Interviewer: The target is a DUF1801 domain-containing protein from Bacilli, possibly just one domain of it: MENEEVIAFIDNLGADWQVQLAKQLREMVHRTIPSVEERIQYKKPHFLKNGHYAAVISPSKDAIAFMIMNASGD

The starting binder is a nanobody: QVQLVESGGGLVQPGGSLRLSCVDSRSITDNFLANWYRQAPGKERELVAALFRPSITFYADSVKGRFTISRDNAKNTVYLQMRDLKPEDTAVYYCNLIDVTTGRQSPWGQGTQVTVSS

Backbone model:
């Protein structure tokens, strides 16, 4: 589901490539994990399924780190 | 230690084509986010293309329609096919792999030089 705080965070990343990649990663999370919730925690987007952390997008100056929890089968 | 080796760069004329390769000593799976970056002298590094799984790609606006990112997991290789090259594409190109299960990035390789000059 959309979260205005997450959308705003991504739109305010410092470089256009960061904005575009983060948007694609956010869309991928929603397609892969149905009914995922999203929020900003620790100054970066977190994604939760049934109250458990499922993914995180961690932007930095020169990269975007991306982690999916329990991705061993996926 | 994991090391990425980029290759396939060279000197080409405007309008030419090159295919860059990035080989990782470990197996590459669908859990890796593959990226190509470039850095021209005196400029900041920029992301050129990214690939996660078969369906999720990103291209910088400056290369859309001209560059294609792909990979062959059986060969542990990520590719960047570049067509209709322009002088502004001149840069050292680096690949980067992120294991999405850990969030860890591969160490940077030496890169491969692409020079587009008339």
């Amino acid at each position: 589901m959309e979260n205005e705080e997450v959308i705003a965070f991504i739109d305010n990343l410092g470089a256009d490539w960061q904005v575009q990649l983060a948007k694609q990663l956010r869309e991928m999370v929603h397609r892969t994990i149905p009914s995922v919730e999203e929020r900003i925690q620790y100054k970066k987007p977190h994604f939760l399924k049934n109250g458990h952390y499922a993914a995180v997008i961690s932007p930095s100056k020169d990269a975007i780190a991306f982690m999916i929890m329990n991705a061993s089968g996926d | 230690q994991v090391q990425l080796v980029e290759s396939g760069g060279g000197l080409v004329q405007p309008g030419g084509s090159l295919r860059l390769s990035c080989v990782d000593s470990r197996s590459i799976t669908d859990n890796f986010l593959a990226n190509w970056y470039r850095q021209a002298p005196g400029k900041e590094r920029e992301l050129v293309a990214a690939l996660f799984r078969p369906s999720i790609t990103f291209y910088a606006d400056s290369v859309k329609g001209r560059f294609t990112i792909s990979r062959d997991n059986a060969k542990n290789t990520v590719y960047l096919q570049m067509r209709d090259l322009k002088p502004e594409d001149t840069a050292v190109y680096y690949c980067n792999l992120i294991d999405v299960t850990t969030g860890r990035q591969s160490p940077w390789g030496q890169g491969t030089q692409v020079t587009v000059s008339s």

What is the site like?

Designer: It combines a helical face of the target, including W17, L21, L25 and M28, with a strand running from A63 to I68. Numbering is sequential along each chain and follows no antibody scheme. All structures and binding outcomes here are computed, not measured.

Interviewer: What does G to E at position 103, in the binder's CDR3 loop, do?

Designer: It is predicted to diminish binding. Neither this candidate nor the starting design has a reliable placement on the target, so contacts cannot explain why.

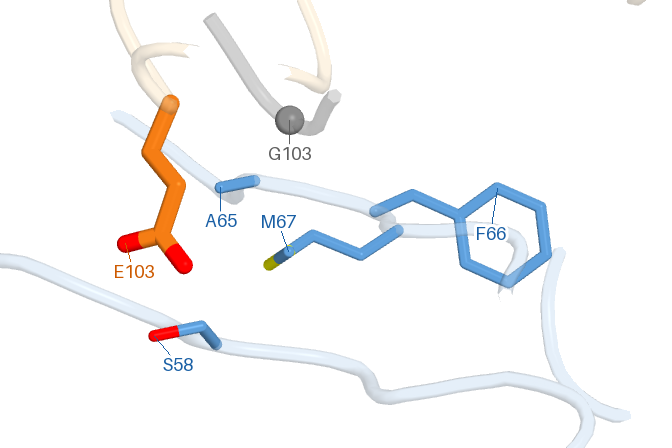
G to E at position 103 near target A65, F66 and M67, with the old side chain gray, the new one orange and target residues blue. Here and below, any dashes link polar atoms that lie close in one sampled model; the text goes by what most predictions agree on, which may be fewer bonds.

Interviewer: And I to F at position 98, also in CDR3?

Designer: That is computed to be unfavorable. A branched side chain becomes a larger aromatic one, but the binding geometry is uncertain with either.

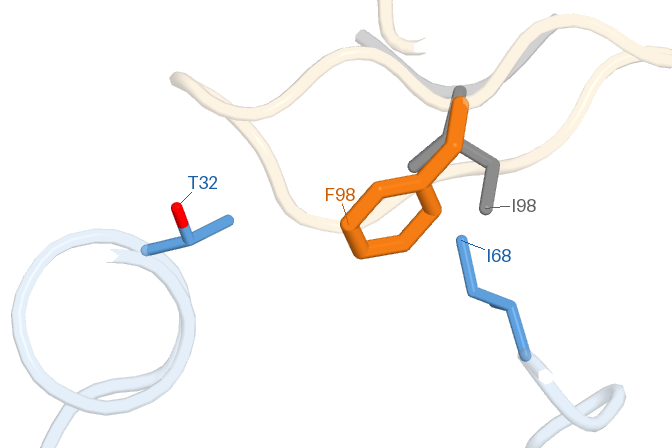
I to F at position 98 with target T32 and I68, the old binder overlaid on the new pose.

Interviewer: What about N to V at position 31, in CDR1?

Designer: The candidate is less likely to bind, by the model. Trading a polar amide for a hydrophobic group leaves the pose unresolved.

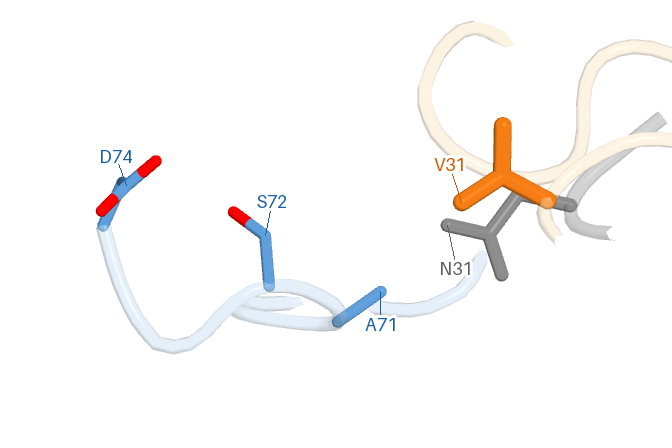
N to V at position 31 with target A71, S72 and D74.

Interviewer: Suppose CDR2 takes F to S at position 52 and R to K at position 53.

Designer: Together they are predicted to diminish binding. There are no trustworthy contacts, and their effects cannot be separated. The starting design remains the running best.

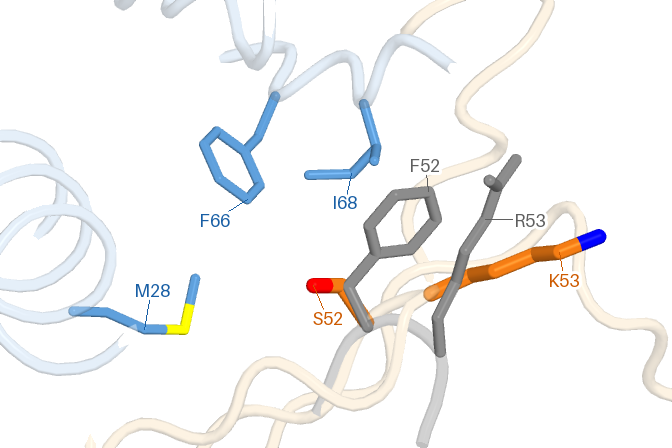
F to S at position 52 and R to K at position 53 with target M28, F66 and I68, the old binder overlaid on the new pose.

Interviewer: How does Q to M at position 105, in CDR3, fare?

Designer: It is predicted to boost binding greatly and becomes the running best. The binder now has a well-defined pose, with its methionine against target W17 and A63. A flexible, nonpolar side chain probably suits that hydrophobic patch better than an amide does.

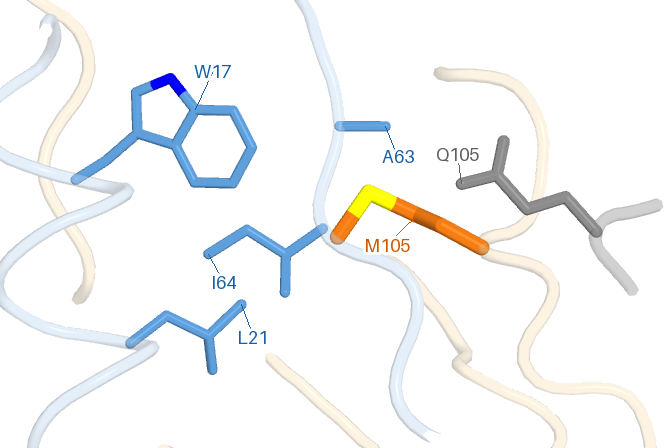
Q to M at position 105 with target W17, L21, A63 and I64.

Interviewer: On that background, what about T to Y at position 102?

Designer: It is computed to be strongly unfavorable. This CDR3 threonine only grazes target M67, yet with tyrosine the pose becomes uncertain. The larger ring may be hard to accommodate.

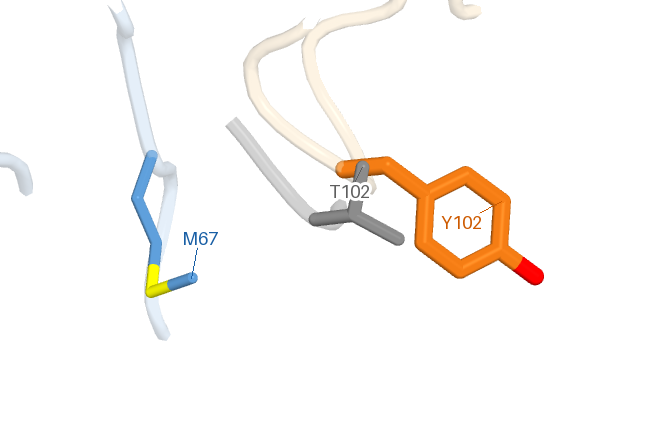
T to Y at position 102 with target M67.

Interviewer: And F to W at position 52?

Designer: By the model, that candidate is far less likely to bind. The phenylalanine rests on target M28 and I68, while tryptophan leaves no dependable pose. Perhaps its broad, rigid ring system fits poorly there.

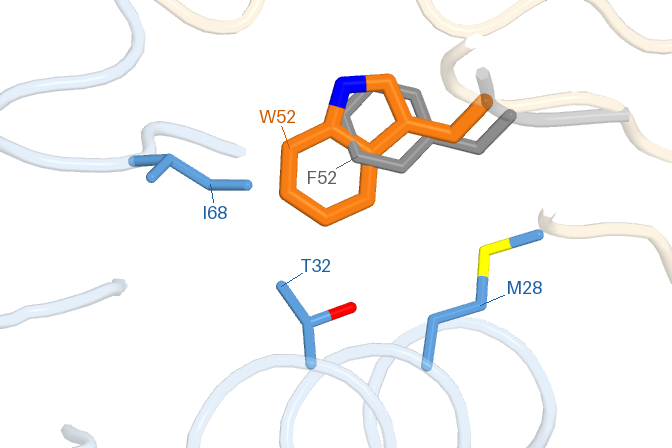
F to W at position 52 with target M28, T32 and I68.

Interviewer: What happens with L to N at position 33, in CDR1?

Designer: It is predicted to diminish binding sharply. Leucine lies against target M28, and with asparagine the placement is unclear, plausibly because a polar amide replaces hydrophobic packing.

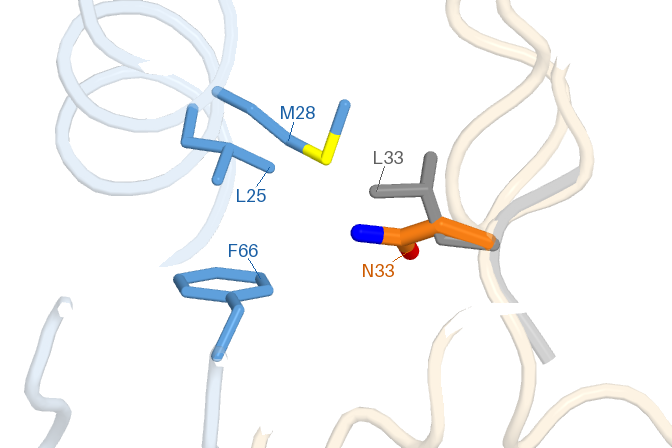
L to N at position 33 with target L25, M28 and F66, the variant overlaid on the earlier pose.

Interviewer: How about R to L at position 53, in CDR2?

Designer: It is computed to be favorable and joins M105 in the running best. Arginine brushes target A71, whereas leucine lightly contacts target M28, T32 and I68. Binder F52 also leaves target I68 for L21, Q24 and L25, so the gain may come from the loop repacking against the helix.

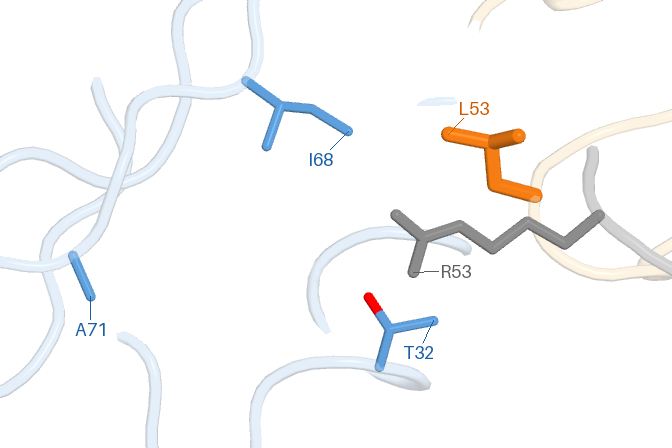
R to L at position 53 with target T32, I68 and A71.

Interviewer: And T to L at position 57, in the same loop?

Designer: That is predicted to diminish binding, so it is not kept. Threonine has no consistent contact, and leucine just reaches target Q24 as the pose shifts. Binder Y37, L47 and F52 gain packing on target A63, W17 and I68, respectively. However, binder L33 loses target F66, binder R45 loses target W17, and binder E44 loses its hydrogen bond to the target's D16 backbone. The losses apparently outweigh the gains.

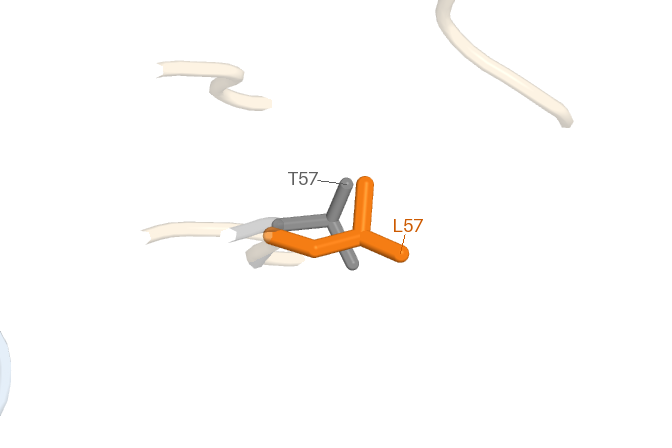
T to L at position 57, the old binder overlaid on the new pose, with no target residue near enough to draw.

Interviewer: What does G to D at position 103 do?

Designer: The candidate is much less likely to bind, by the model. Glycine's backbone hydrogen-bonds to that of target F66, and aspartate gives no reliable pose. A charged side chain may crowd this close approach to the strand.

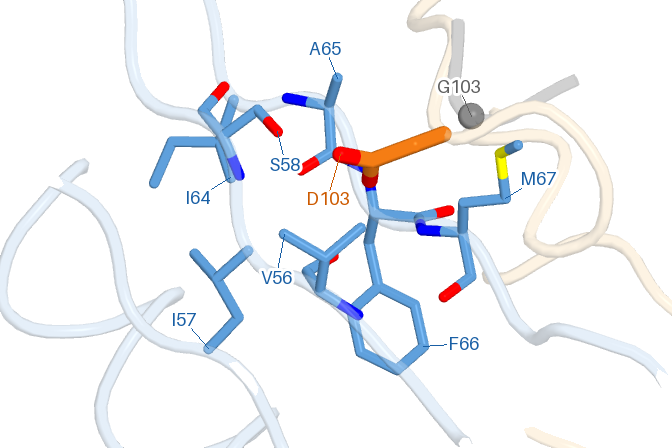
G to D at position 103 with target S58, A65, F66 and M67, the variant overlaid on the earlier pose.

Interviewer: What about A to V at position 50, in CDR2?

Designer: It is predicted to boost binding and is carried forward with L53 and M105. Alanine makes no lasting contact, while valine skims target L21. Binder F52 returns to target I68, giving up L21, Q24 and L25. A little extra hydrophobic bulk may improve the fit, though such light contact hardly settles the cause.

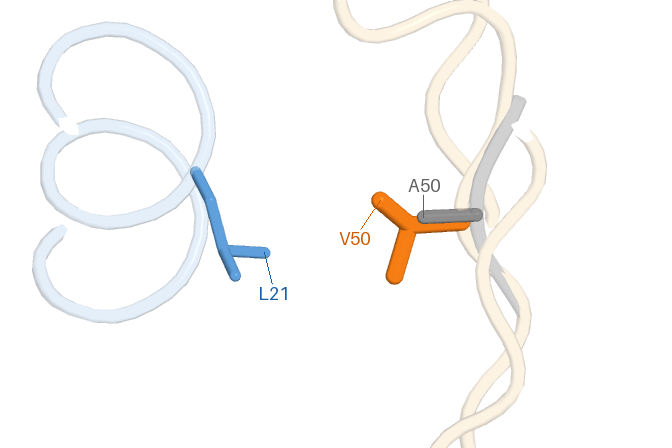
A to V at position 50 with target L21.

Interviewer: And M to Q at position 105?

Designer: This reversal is computed to be highly unfavorable. Methionine sits against target W17, A63 and I64, and restoring glutamine makes the pose uncertain again. That supports reading this patch as a hydrophobic anchor.

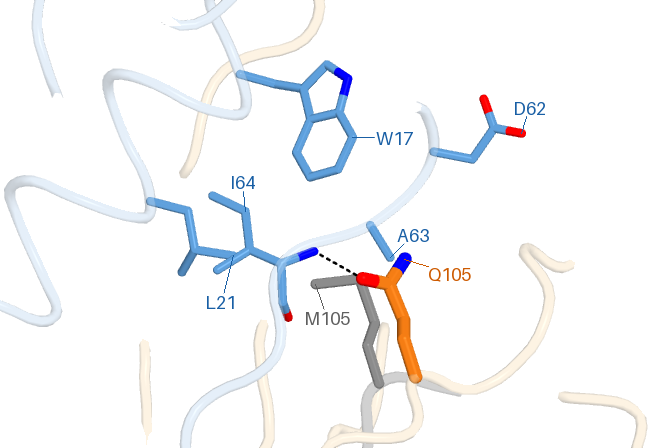
M to Q at position 105 with target W17, L21, A63 and I64.

Interviewer: How does L to H at position 33 fare?

Designer: It is predicted to diminish binding greatly. In the running best, leucine nestles among target L25, M28 and F66. Histidine, like asparagine, leaves the placement unresolved, suggesting that this cluster disfavors polar groups.

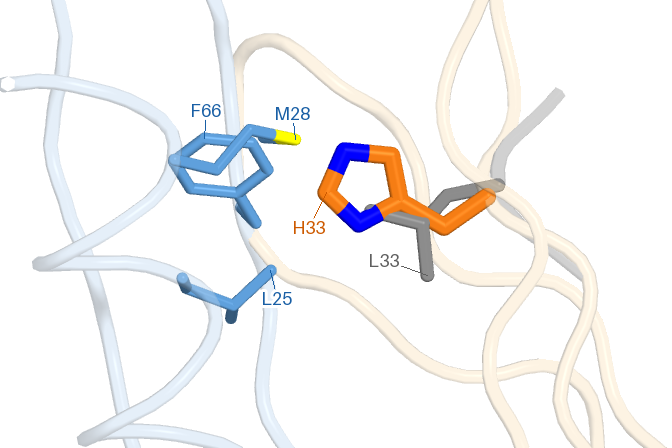
L to H at position 33 with target L25, M28 and F66, the variant overlaid on the earlier pose.

Interviewer: What about V to A at position 100, in CDR3?

Designer: By the model, it is far less likely to bind. Valine presses against target F66 and I68 and makes a backbone hydrogen bond with I68. Alanine keeps no steady contact, and binder W108 also loses its hydrogen bond to the target's D62 backbone. Valine's packing probably holds the loop in position for backbone pairing.

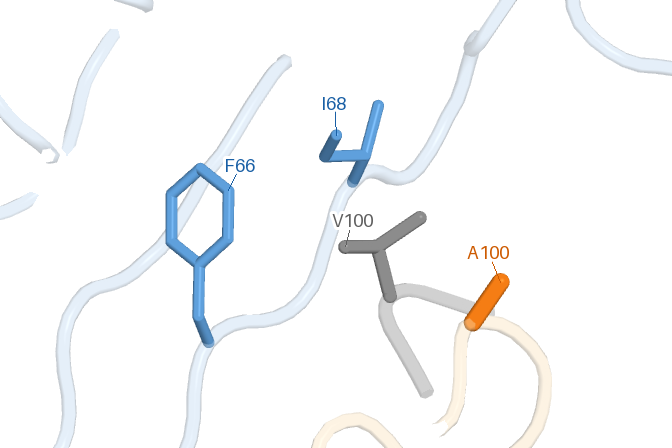
V to A at position 100 with target F66 and I68.

Interviewer: And G to D at position 103, now that the binder has V50?

Designer: It is again computed to be strongly unfavorable. Glycine still pairs with the backbone of target F66, and aspartate again leaves no clear pose. The running best is unchanged.

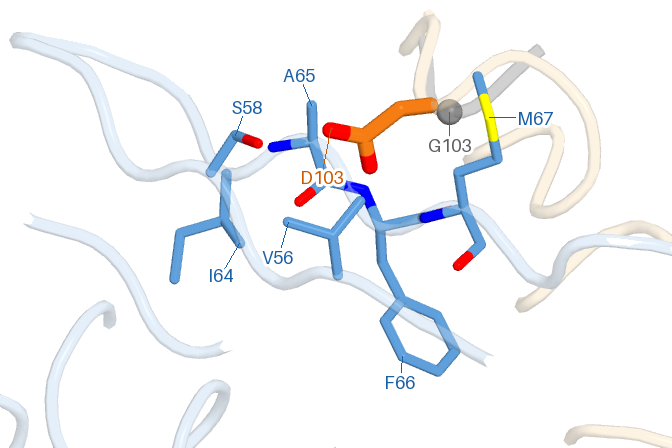
G to D at position 103 with target V56, S58, F66 and M67, the variant overlaid on the earlier pose.

Interviewer: Suppose F to R at position 52 comes with T to L at position 57.

Designer: The pair is predicted to boost binding, and both enter the running best. Phenylalanine contacts target M28 and I68, while arginine keeps M28, perhaps through its aliphatic stem. Position 57 goes from grazing target R31 to lying against M28, a contact that binder I56 loses. Neither substitution can take the credit alone. Leucine by itself is computed to be unfavorable on the earlier background, so context seems to matter.

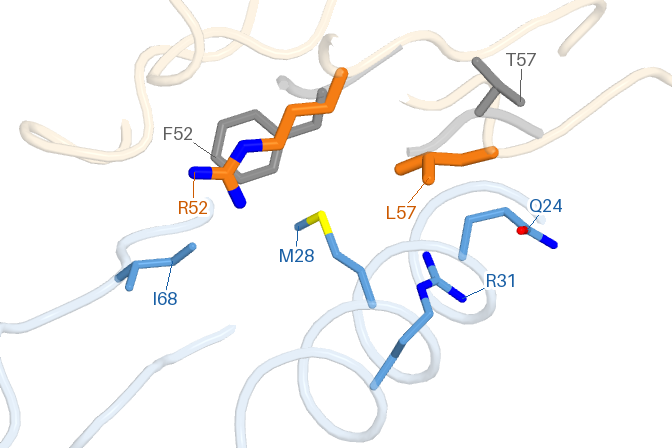
F to R at position 52 and T to L at position 57 with target Q24, M28, R31 and I68.

Interviewer: What does M to L at position 105 do?

Designer: It is predicted to diminish binding severely. Methionine's packing on target W17, A63 and I64 gives way to an uncertain pose. Leucine is hydrophobic but branched, and glutamine is unbranched but polar, so this patch appears to need both methionine's shape and its chemistry.

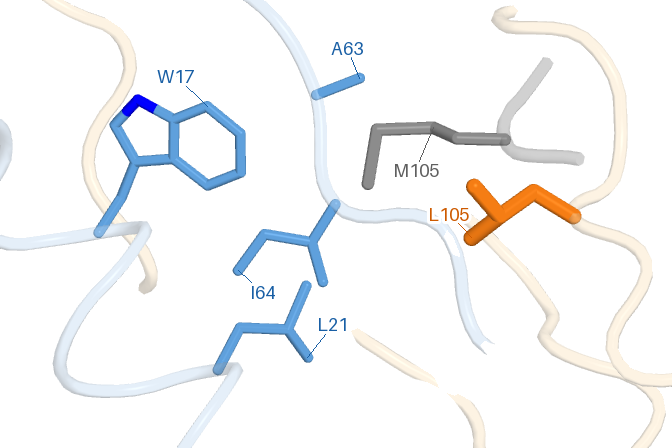
M to L at position 105 with target W17, L21, A63 and I64.

Interviewer: Which design is best overall?

Designer: It carries A to V at position 50, F to R at position 52, R to L at position 53, T to L at position 57 and Q to M at position 105. By the model, it is far more likely to bind than the start, and its interface is predicted with confidence.

Its sequence is: QVQLVESGGGLVQPGGSLRLSCVDSRSITDNFLANWYRQAPGKERELVAVLRLPSILFYADSVKGRFTISRDNAKNTVYLQMRDLKPEDTAVYYCNLIDVTTGRMSPWGQGTQVTVSS

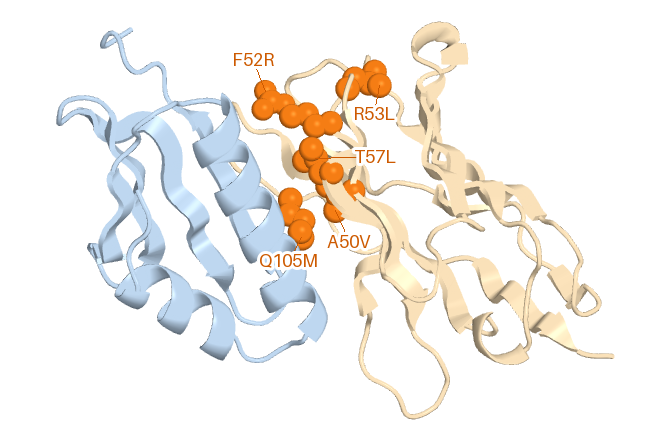
The whole final complex, with the target pale blue, the binder pale orange and side chains that differ from the start as orange spheres.

Interviewer: What does this target want from a binder?

Designer: The predictions favor a CDR3 that pairs with the target's strand, backbone to backbone, through binder V100 and G103. Nonpolar side chains support it, with binder I98 on target F66, binder V100 on target F66 and I68, and binder M105 on target W17, A63 and I64. The binder's framework residues Y37, R45, L47 and W108 also surround target W17.

Along the helix, the predictions favor leucine at binder position 33 against target L25, M28 and nearby F66. In CDR2 they favor modest hydrophobic side chains at 50 and 53, with binder R52 and L57 together on target M28 and binder F58 on target Q24. They argue against polar residues at 33, shrinking 100 to alanine, acidic residues at 103, tryptophan at 52, tyrosine at 102, and replacing the methionine at 105 with glutamine or even leucine.